Design review of a minibinder against Pediococcus phosphoglycerate mutase

The starting design is a 63-residue minibinder that lays its third strand and first helix against phosphoglycerate mutase from Pediococcus. All structures and binding effects described here are computed predictions, not measurements.

Target sequence: MSMTVHLYLVRHGQTELNRSFKLQGRTNSALTLKGIRDVRKLADRLNNIKFDRAFSSFSGRASETARIIVETHPELREVEAVDGLAEYDFGGLENRSVFSFWWAVIHKIGPLGIFRLFFGKHRVRNVVRMFNMLDKTNSAETMPEVSNRVLNTVREIIDKELGNPQRDFNVLIVSHGLILSAFLYGINPKKVPRLLLKNASVSQVDFKNGQFKIVSVNKRG

Starting design: MSFKGWRLIIDREEGEAIIYDPNGNPMILYYDVDDPKDFAERFLKHLAKALNRSPDDVEVEIR

Predicted starting complex, target first:
Amino acid sequence: MSMTVHLYLVRHGQTELNRSFKLQGRTNSALTLKGIRDVRKLADRLNNIKFDRAFSSFSGRASETARIIVETHPELREVEAVDGLAEYDFGGLENRSVFSFWWAVIHKIGPLGIFRLFFGKHRVRNVVRMFNMLDKTNSAETMPEVSNRVLNTVREIIDKELGNPQRDFNVLIVSHGLILSAFLYGINPKKVPRLLLKNASVSQVDFKNGQFKIVSVNKRG
Amino acid sequence: MSFKGWRLIIDREEGEAIIYDPNGNPMILYYDVDDPKDFAERFLKHLAKALNRSPDDVEVEIR
């Protein structure tokens, strides 16, 4: 007899650094007013789901997003912070302007390279490779590193934190755009959005019989 | 040091934006476009700052 774990993967709401076009990993910034409103719309969309457990990264933007969602889910008493749900580590590129980063990429790989980067099926991997190429400190996460981290973290949540449930479980996970994209990419590259999940979006992944299946991607309230 | 001939094209249905140089080369692609007019204003402000150029000449087209 096998049960299904329904994972509801949320990217946090829009932040000040998102609004200012900055690469945001370790650095936190507040949710914008629009970010808060969008998360409340998402919470309304999620009202028909009774969550058994909720997790977030330690980042303030993720925990604040989770707190807003929990306000309309009285079945959830708390959200458990998990270090492995942290955003992709940009290394030395942290807080860099998205424009100065992409300007450097364009000069390295040209227009044909840009086309292949964004319009092929390996976009997440290729974008991460561009971060690795341009990070002069050589400390940005590689694709295997971020992929293994998110997979191991989600498996630990399922295997250790949920116990041995006798029924299907609904699990809320609030995390970040690039790490969640890397997770979805590892399951099925063809179902990942072009680059990042939208702010305040939810994607559903089911886990049953040791296998993940993407049910929906990038839904908003 | 200006953006004369550059075009920012925003596709509201796909939530995407691409800025093109005067020769029609795609230079920067951005996803997750929310409010097209507000996005265009913020995009150009931060682009100008990052590249130290005036944004006044960029042609904006919202589709």
């Amino acid at each position: 007899m096998s049960m299904t774990v329904h994972l509801y993967l949320v990217r946090h709401g829009q932040t000040e650094l998102n609004r200012s076009f900055k690469l945001q990993g370790r650095t936190n910034s507040a949710l914008t007013l629009k970010g808060i409103r969008d998360v409340r719309k998402l919470a309304d969309r999620l009202n028909n789901i009774k969550f058994d457990r909720a997790f977030s990264s330690f980042s303030g933007r993720a925990s604040e997003t989770a707190r807003i969602i929990v306000e309309t889910h009285p079945e959830l008493r708390e959200v458990e912070a998990v270090d492995g749900l942290a955003e992709y580590d940009f290394g030395g590129l942290e807080n860099r302007s998205v424009f100065s980063f992409w300007w450097a990429v364009i000069h390295k790989i040209g227009p044909l390279g840009i086309f292949r980067l964004f319009f092929g099926k390996h976009r997440v991997r290729n974008v991460v490779r561009m971060f690795n190429m341009l990070d002069k400190t050589n400390s940005a996460e590689t694709m295997p590193e971020v992929s293994n981290r998110v997979l191991n973290t989600v498996r630990e949540i399922i295997d250790k934190e949920l116990g041995n449930p006798q029924r299907d479980f609904n699990v809320l996970i609030v995390s970040h755009g690039l790490i969640l994209s890397a997770f979805l990419y590892g399951i099925n590259p063809k179902k990942v959005p072009r680059l990042l999940l939208k702010n305040a979006s939810v994607s559903q992944v089911d886990f049953k019989n040791g296998q993940f299946k993407i049910v929906s991607v990038n839904k908003r309230g | 040091m200006s953006f004369k001939g550059w075009r920012l094209i925003i596709d509201r249905e796909e939530g995407e934006a691409i800025i093109y140089d005067p020769n029609g080369n795609p230079m920067i692609l951005y996803y997750d476009v929310d409010d097209p007019k507000d996005f265009a204003e913020r995009f150009l402000k931060h682009l100008a700052k990052a590249l130290n150029r005036s944004p006044d000449d960029v042609e904006v087209e919202i589709r």

On the binder's strand, M27 rests on target I106, I28 on target F99 and W102, L29 on target F118, and Y30 on target F21, while Y31 reaches target F118, R194 and L195. From the helix, F39, F43, H46 and L47 together cover target F21 and F99, and L51 joins loop residue W6 against target W103. Binder E16, D32 and D38 form salt bridges with target R194, R11 and R19, respectively. This design is the first incumbent, meaning the best so far, and each round edits the incumbent.

Round 1 tests I28F/R42W, and the variant probably binds the target worse. Binder F28 keeps the isoleucine's partners, target F99 and W102. W42 still lies against target R19 and F21 but lacks the arginine's hydrogen bond to the R19 backbone. Binder D38 also loses its salt bridge to R19, while binder D34 gains one to target R37. The losses around R19 may outweigh that gain, though neither edit is isolated.

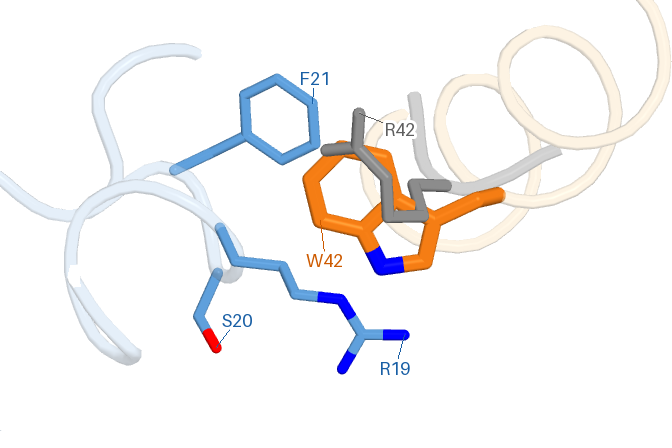
R42W beside target R19, S20 and F21, with the old side chain gray, the new one orange and target residues blue. In every panel, a dashed line is a polar contact in that particular model; the description keeps to bonds found in a majority of the models.

Round 2 brings D32N/H46S, and predicted affinity for the target decreases. Binder N32 hydrogen bonds to target N199 but, being neutral, gives up the salt bridge to target R11. The smaller S46 still meets target F21 and F99 but no longer reaches S20. Either loss could contribute.

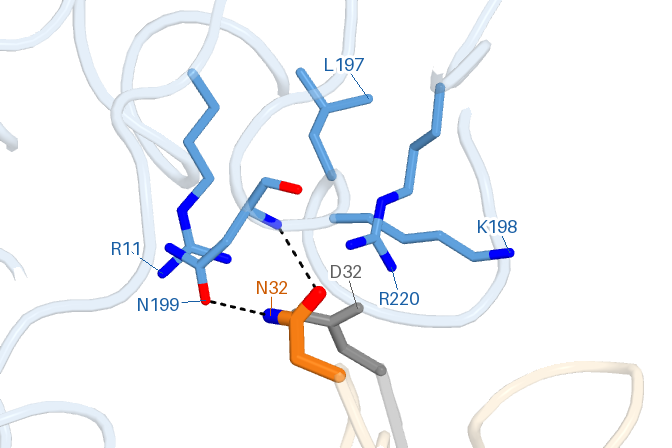
D32N among target R11, K198, N199 and R220.

With D38P/L51F in round 3, the binder's modelled hold on the target loosens sharply. No reliable pose emerges, so the new contacts are unknown. Proline cannot keep the aspartate's salt bridge to target R19 and may disturb the helix, while phenylalanine needs more room than leucine beside target W103.

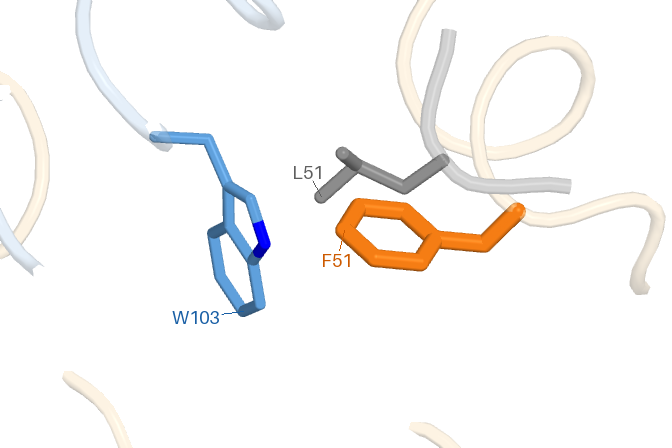
L51F near target W103, with the variant laid onto the incumbent's pose.

Per the model, I28Y/F43Y in round 4 probably impairs recognition of the target severely, and the variant cannot be placed with confidence. In the incumbent, both residues touch target F99, with I28 also meeting target W102 and F43 target F21. Adding hydroxyls to this nonpolar patch may bury polar groups without partners, and the extra bulk may crowd it.

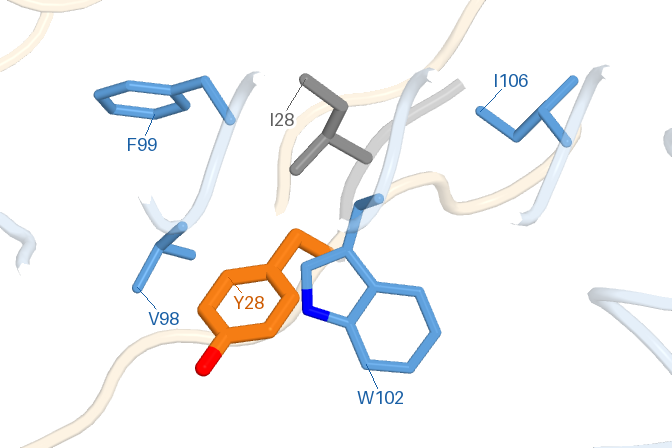
I28Y with target V98, F99, W102 and I106.

Round 5 assesses I28L/L47H, which is predicted to bind far less strongly than the incumbent. Its pose is too uncertain to read. Both original side chains lie on target F99. Leucine shifts the branch point at 28 and histidine introduces polarity at 47, so a poorer fit around that ring is plausible.

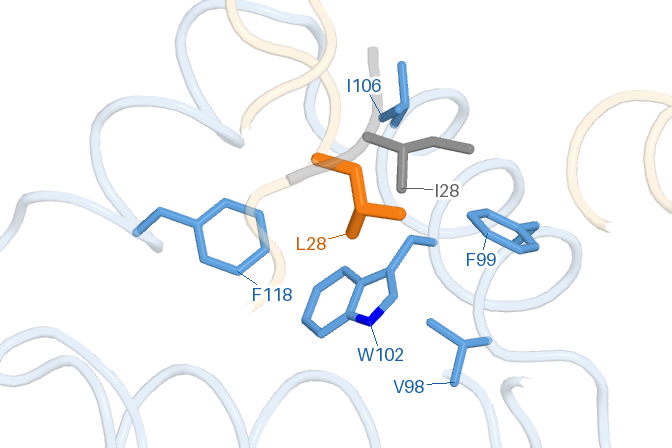
I28L with target V98, F99, W102 and F118.

In round 6, N25Y/L29I probably leaves the binder holding the target about as tightly. Binder N25 only grazes target P111, whereas Y25 sits against P111 and L112. Position 29 trades target F118 for L195, and binder P26 picks up target F115. The added contacts bring no clear net benefit, so the edits are not kept.

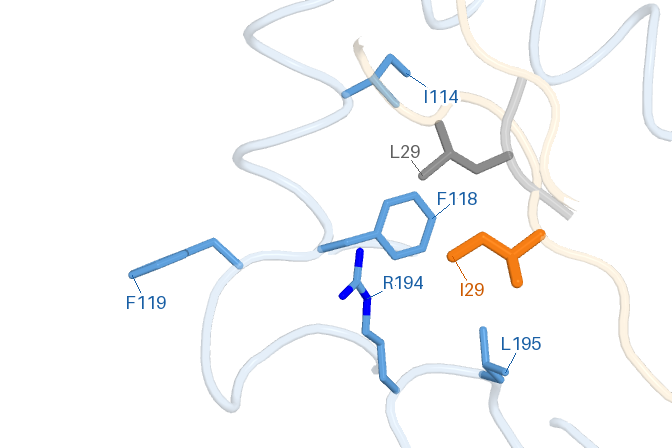
L29I among target F118, F119, R194 and L195.

The L29W/L51M variant of round 7 probably binds the target worse. Binder W29 retains target F118 and adds R194, and M51 stays on target W103 as the leucine does. No partner is lost, so the contacts do not explain the decline.

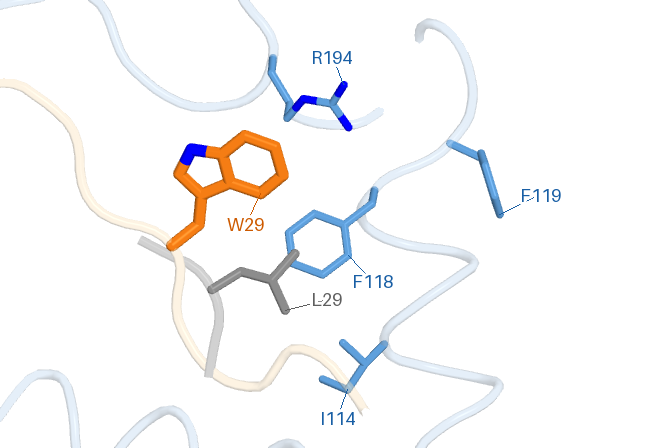
L29W beside target I114, F118, F119 and R194.

For Y30E/R42V in round 8, computed affinity falls steeply, and no dependable pose is found. Glutamate puts a charge where binder Y30 offers an aromatic ring to target F21. Valine's side chain cannot make the arginine's hydrogen bond to the backbone of target R19, and it suits a helix poorly. Both edits could undermine the same patch.

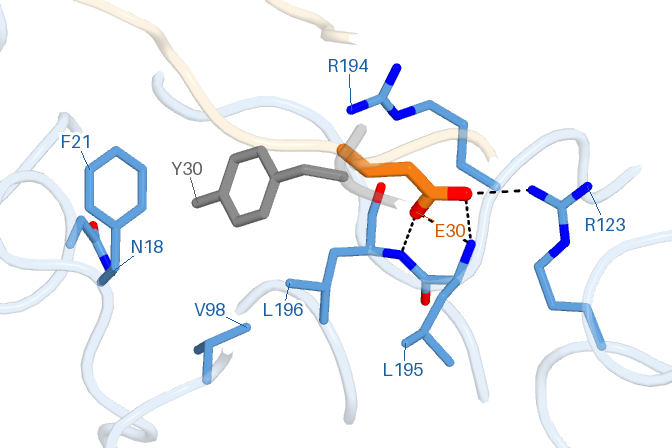
Y30E with target N18, F21, V98 and R194.

With D38H/L47F in round 9, the predicted hold on the target loosens. Binder H38 has no lasting contact in place of the salt bridge to target R19, while F47 remains on target F99. Binder E14 gains a backbone hydrogen bond to target K198, and binder P26 and Y31 meet target F119 and L196, respectively. These gains apparently cannot offset the missing charge pair, the larger side chain at 47, or both.

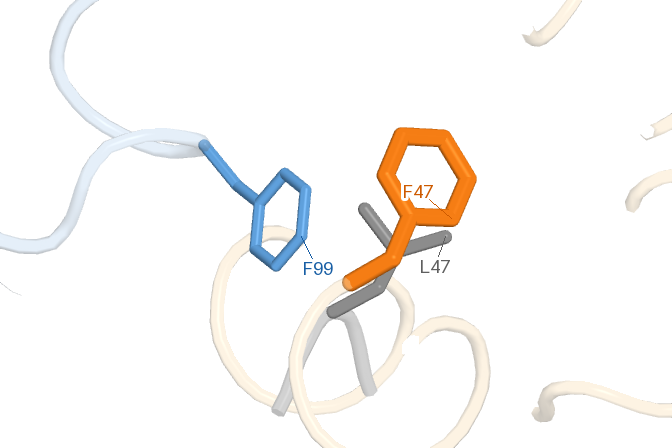
L47F beside target F99.

According to the model, N25F/Y30M in round 10 probably harms recognition greatly, leaving the binder's placement unresolved. Methionine removes the ring that faces target F21. Since an aromatic residue at 25 is tolerated in round 6, and replacing Y30 also accompanies a steep drop in round 8, position 30 is the likelier cause, though it is not tested alone.

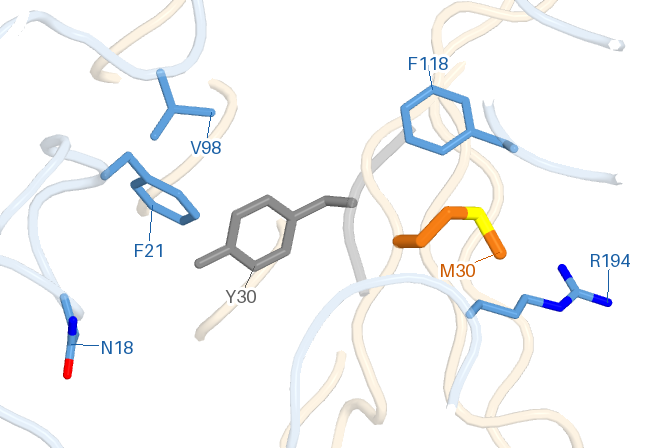
Y30M near target N18, F21 and V98, superimposed on the incumbent's pose.

Round 11 examines L29Y/F43V, which is expected to bind less strongly than the incumbent. Position 29 moves from target F118 to L195, a shift also seen in round 6 without net cost. Binder V43 still touches target F21 and F99, but valine offers less surface than phenylalanine and may fill the space by those rings less well.

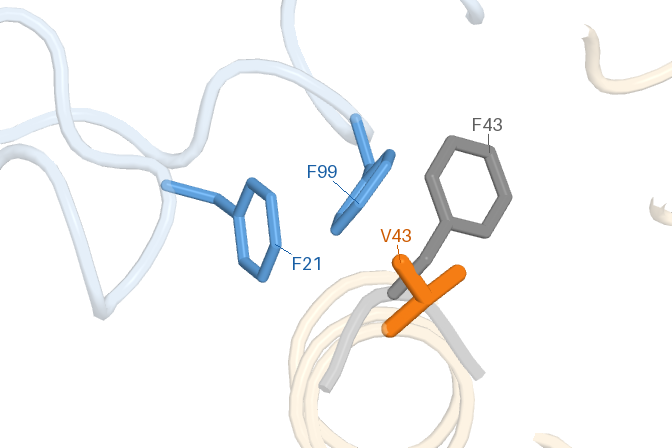
F43V with target F21 and F99.

In round 12, L29V/A50P probably leaves the binder attached far less tightly, with no trustworthy pose. Valine shortens the side chain that meets target F118. Binder A50 only brushes target S97, F99 and S100, but it lies in the helix, where proline removes a backbone hydrogen bond donor. Distortion there could displace neighboring L47 and L51.

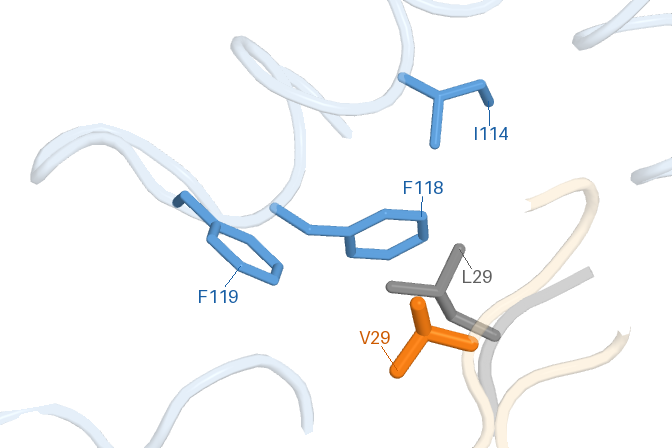
L29V near target I114, F118 and F119, overlaid on the incumbent's pose.

The R42F/H46S variant of round 13 probably binds much worse, and its position on the target is uncertain. The edits remove the side chain that hydrogen bonds to target R19 and the ring that spans target S20, F21 and F99. Rounds 1 and 2 also decline when one of these positions changes, suggesting that the two helix residues jointly support this part of the interface.

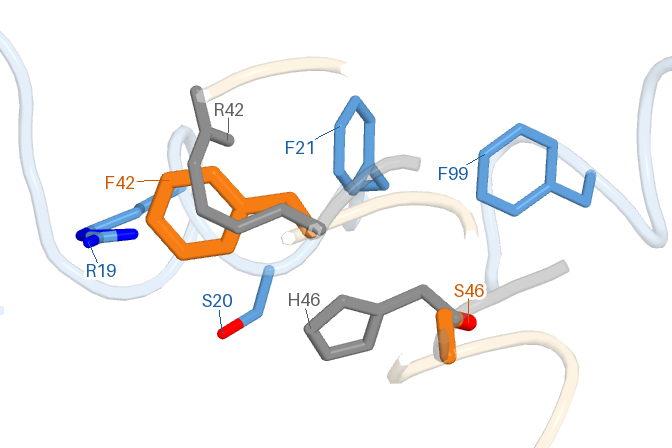
R42F/H46S by target R19, S20, F21 and F99, laid onto the incumbent's pose.

Round 14 introduces F39Y/R53M, and predicted affinity decreases greatly. Binder F39 rests on target F21, while R53 makes only glancing contact with target W103. The added hydroxyl may be poorly accommodated, or the lost charge may matter indirectly. Without a credible pose for the variant, the contacts cannot account for so large a drop.

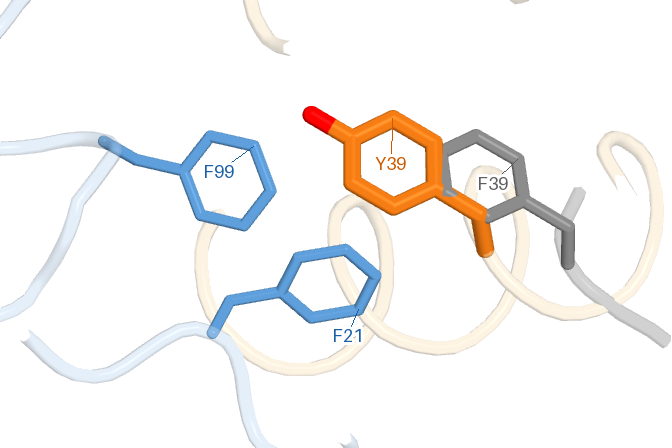
F39Y near target F21 and F99, superimposed on the incumbent's pose.

With D21L/A50G in round 15, the modelled hold on the target tightens. Binder D21 has no steady partner, whereas L21 lightly touches target W103 and I106. G50 still skims target S97 and S100 but no longer F99. Elsewhere, binder M27 gains target F99 and W102, Y31 hydrogen bonds to the backbone of target L196, and L29 leaves target F118. Removing a charge near nonpolar residues, trimming the helix face, or both may let the strand settle more closely. Both edits carry forward into the new incumbent.

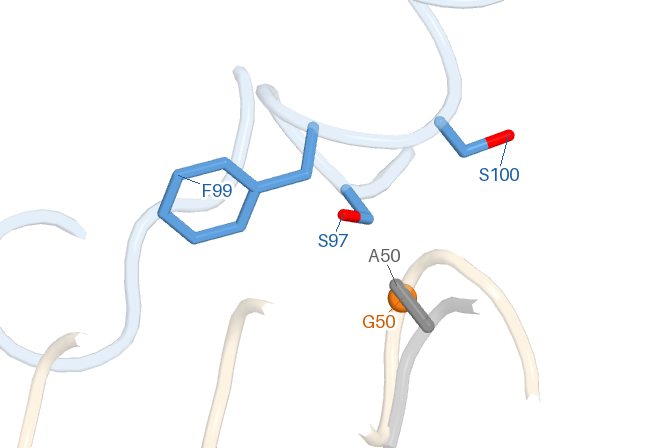
A50G beside target S97, F99 and S100.

Per the model, N25D/M27Y in round 16 probably enhances recognition over that incumbent. Binder D25 rests on target P111, as N25 does by this stage. Y27 keeps the methionine's packing against target W102, W103 and I106, and trades packing on F99 for a hydrogen bond to its backbone. Binder L21 settles onto target W103, while Y31 loses its packing against target L196. Tyrosine plausibly suits this site by offering both a ring for the tryptophans and a hydroxyl for the backbone, although D25 may share the credit. Both edits are kept.

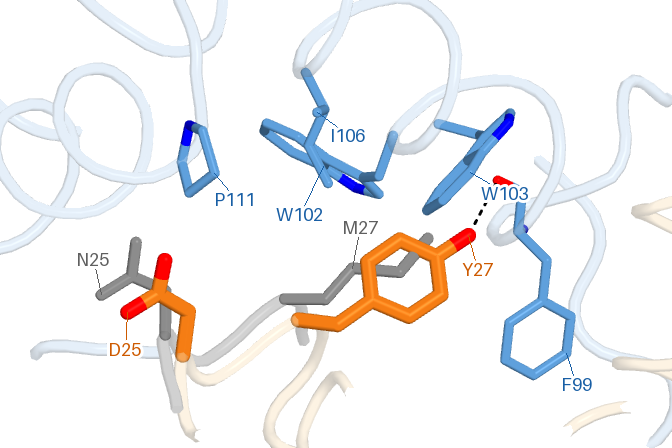
N25D/M27Y with target F99, W102, W103, I106 and P111.

The best design overall is D21L/N25D/M27Y/A50G. It has a confidently modelled interface and is predicted to bind far better than the start.

Final design: MSFKGWRLIIDREEGEAIIYLPNGDPYILYYDVDDPKDFAERFLKHLAKGLNRSPDDVEVEIR

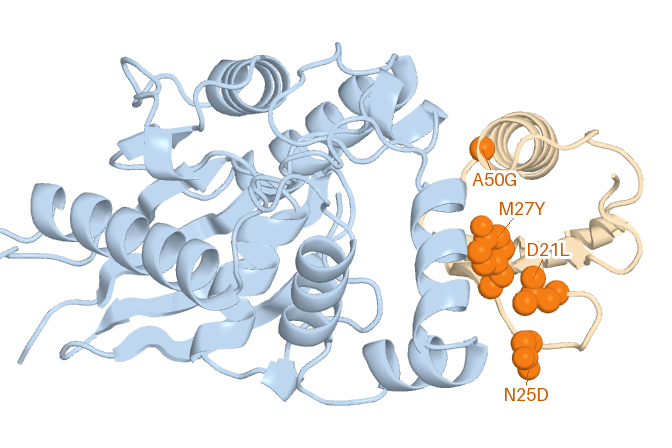
The final complex, with the target pale blue, the binder pale orange and the side chains that differ from the start as orange spheres.

For this target, the predictions favor close nonpolar cover of F21 and F99, supplied by binder I28, Y30, F39, F43, H46 and L47. They also favor hydrophobic side chains around target W103, from binder W6, L21 and L51, together with a tyrosine at 27 that both packs and hydrogen bonds. Glycine at 50 and aspartate at 25 belong to the favored combination, but all edits come in pairs, so individual contributions remain inferred.

At the polar edges, the favored binder keeps an acid at 38 and arginine at 42 to engage target R19. Its H46 hydrogen bonds to the backbone of target S20, and its Y31 to the backbone of target L195 and L196. Binder D32 pairs with target K34 and R220, despite lying near the target's own D38. Binder position 29 can take leucine or isoleucine, with no sign of benefit from aromatics. The predictions argue against prolines in the helix, against added polarity or changed bulk in the residues covering target F21 and F99, and against trading the interactions with target R19 for extra contacts elsewhere.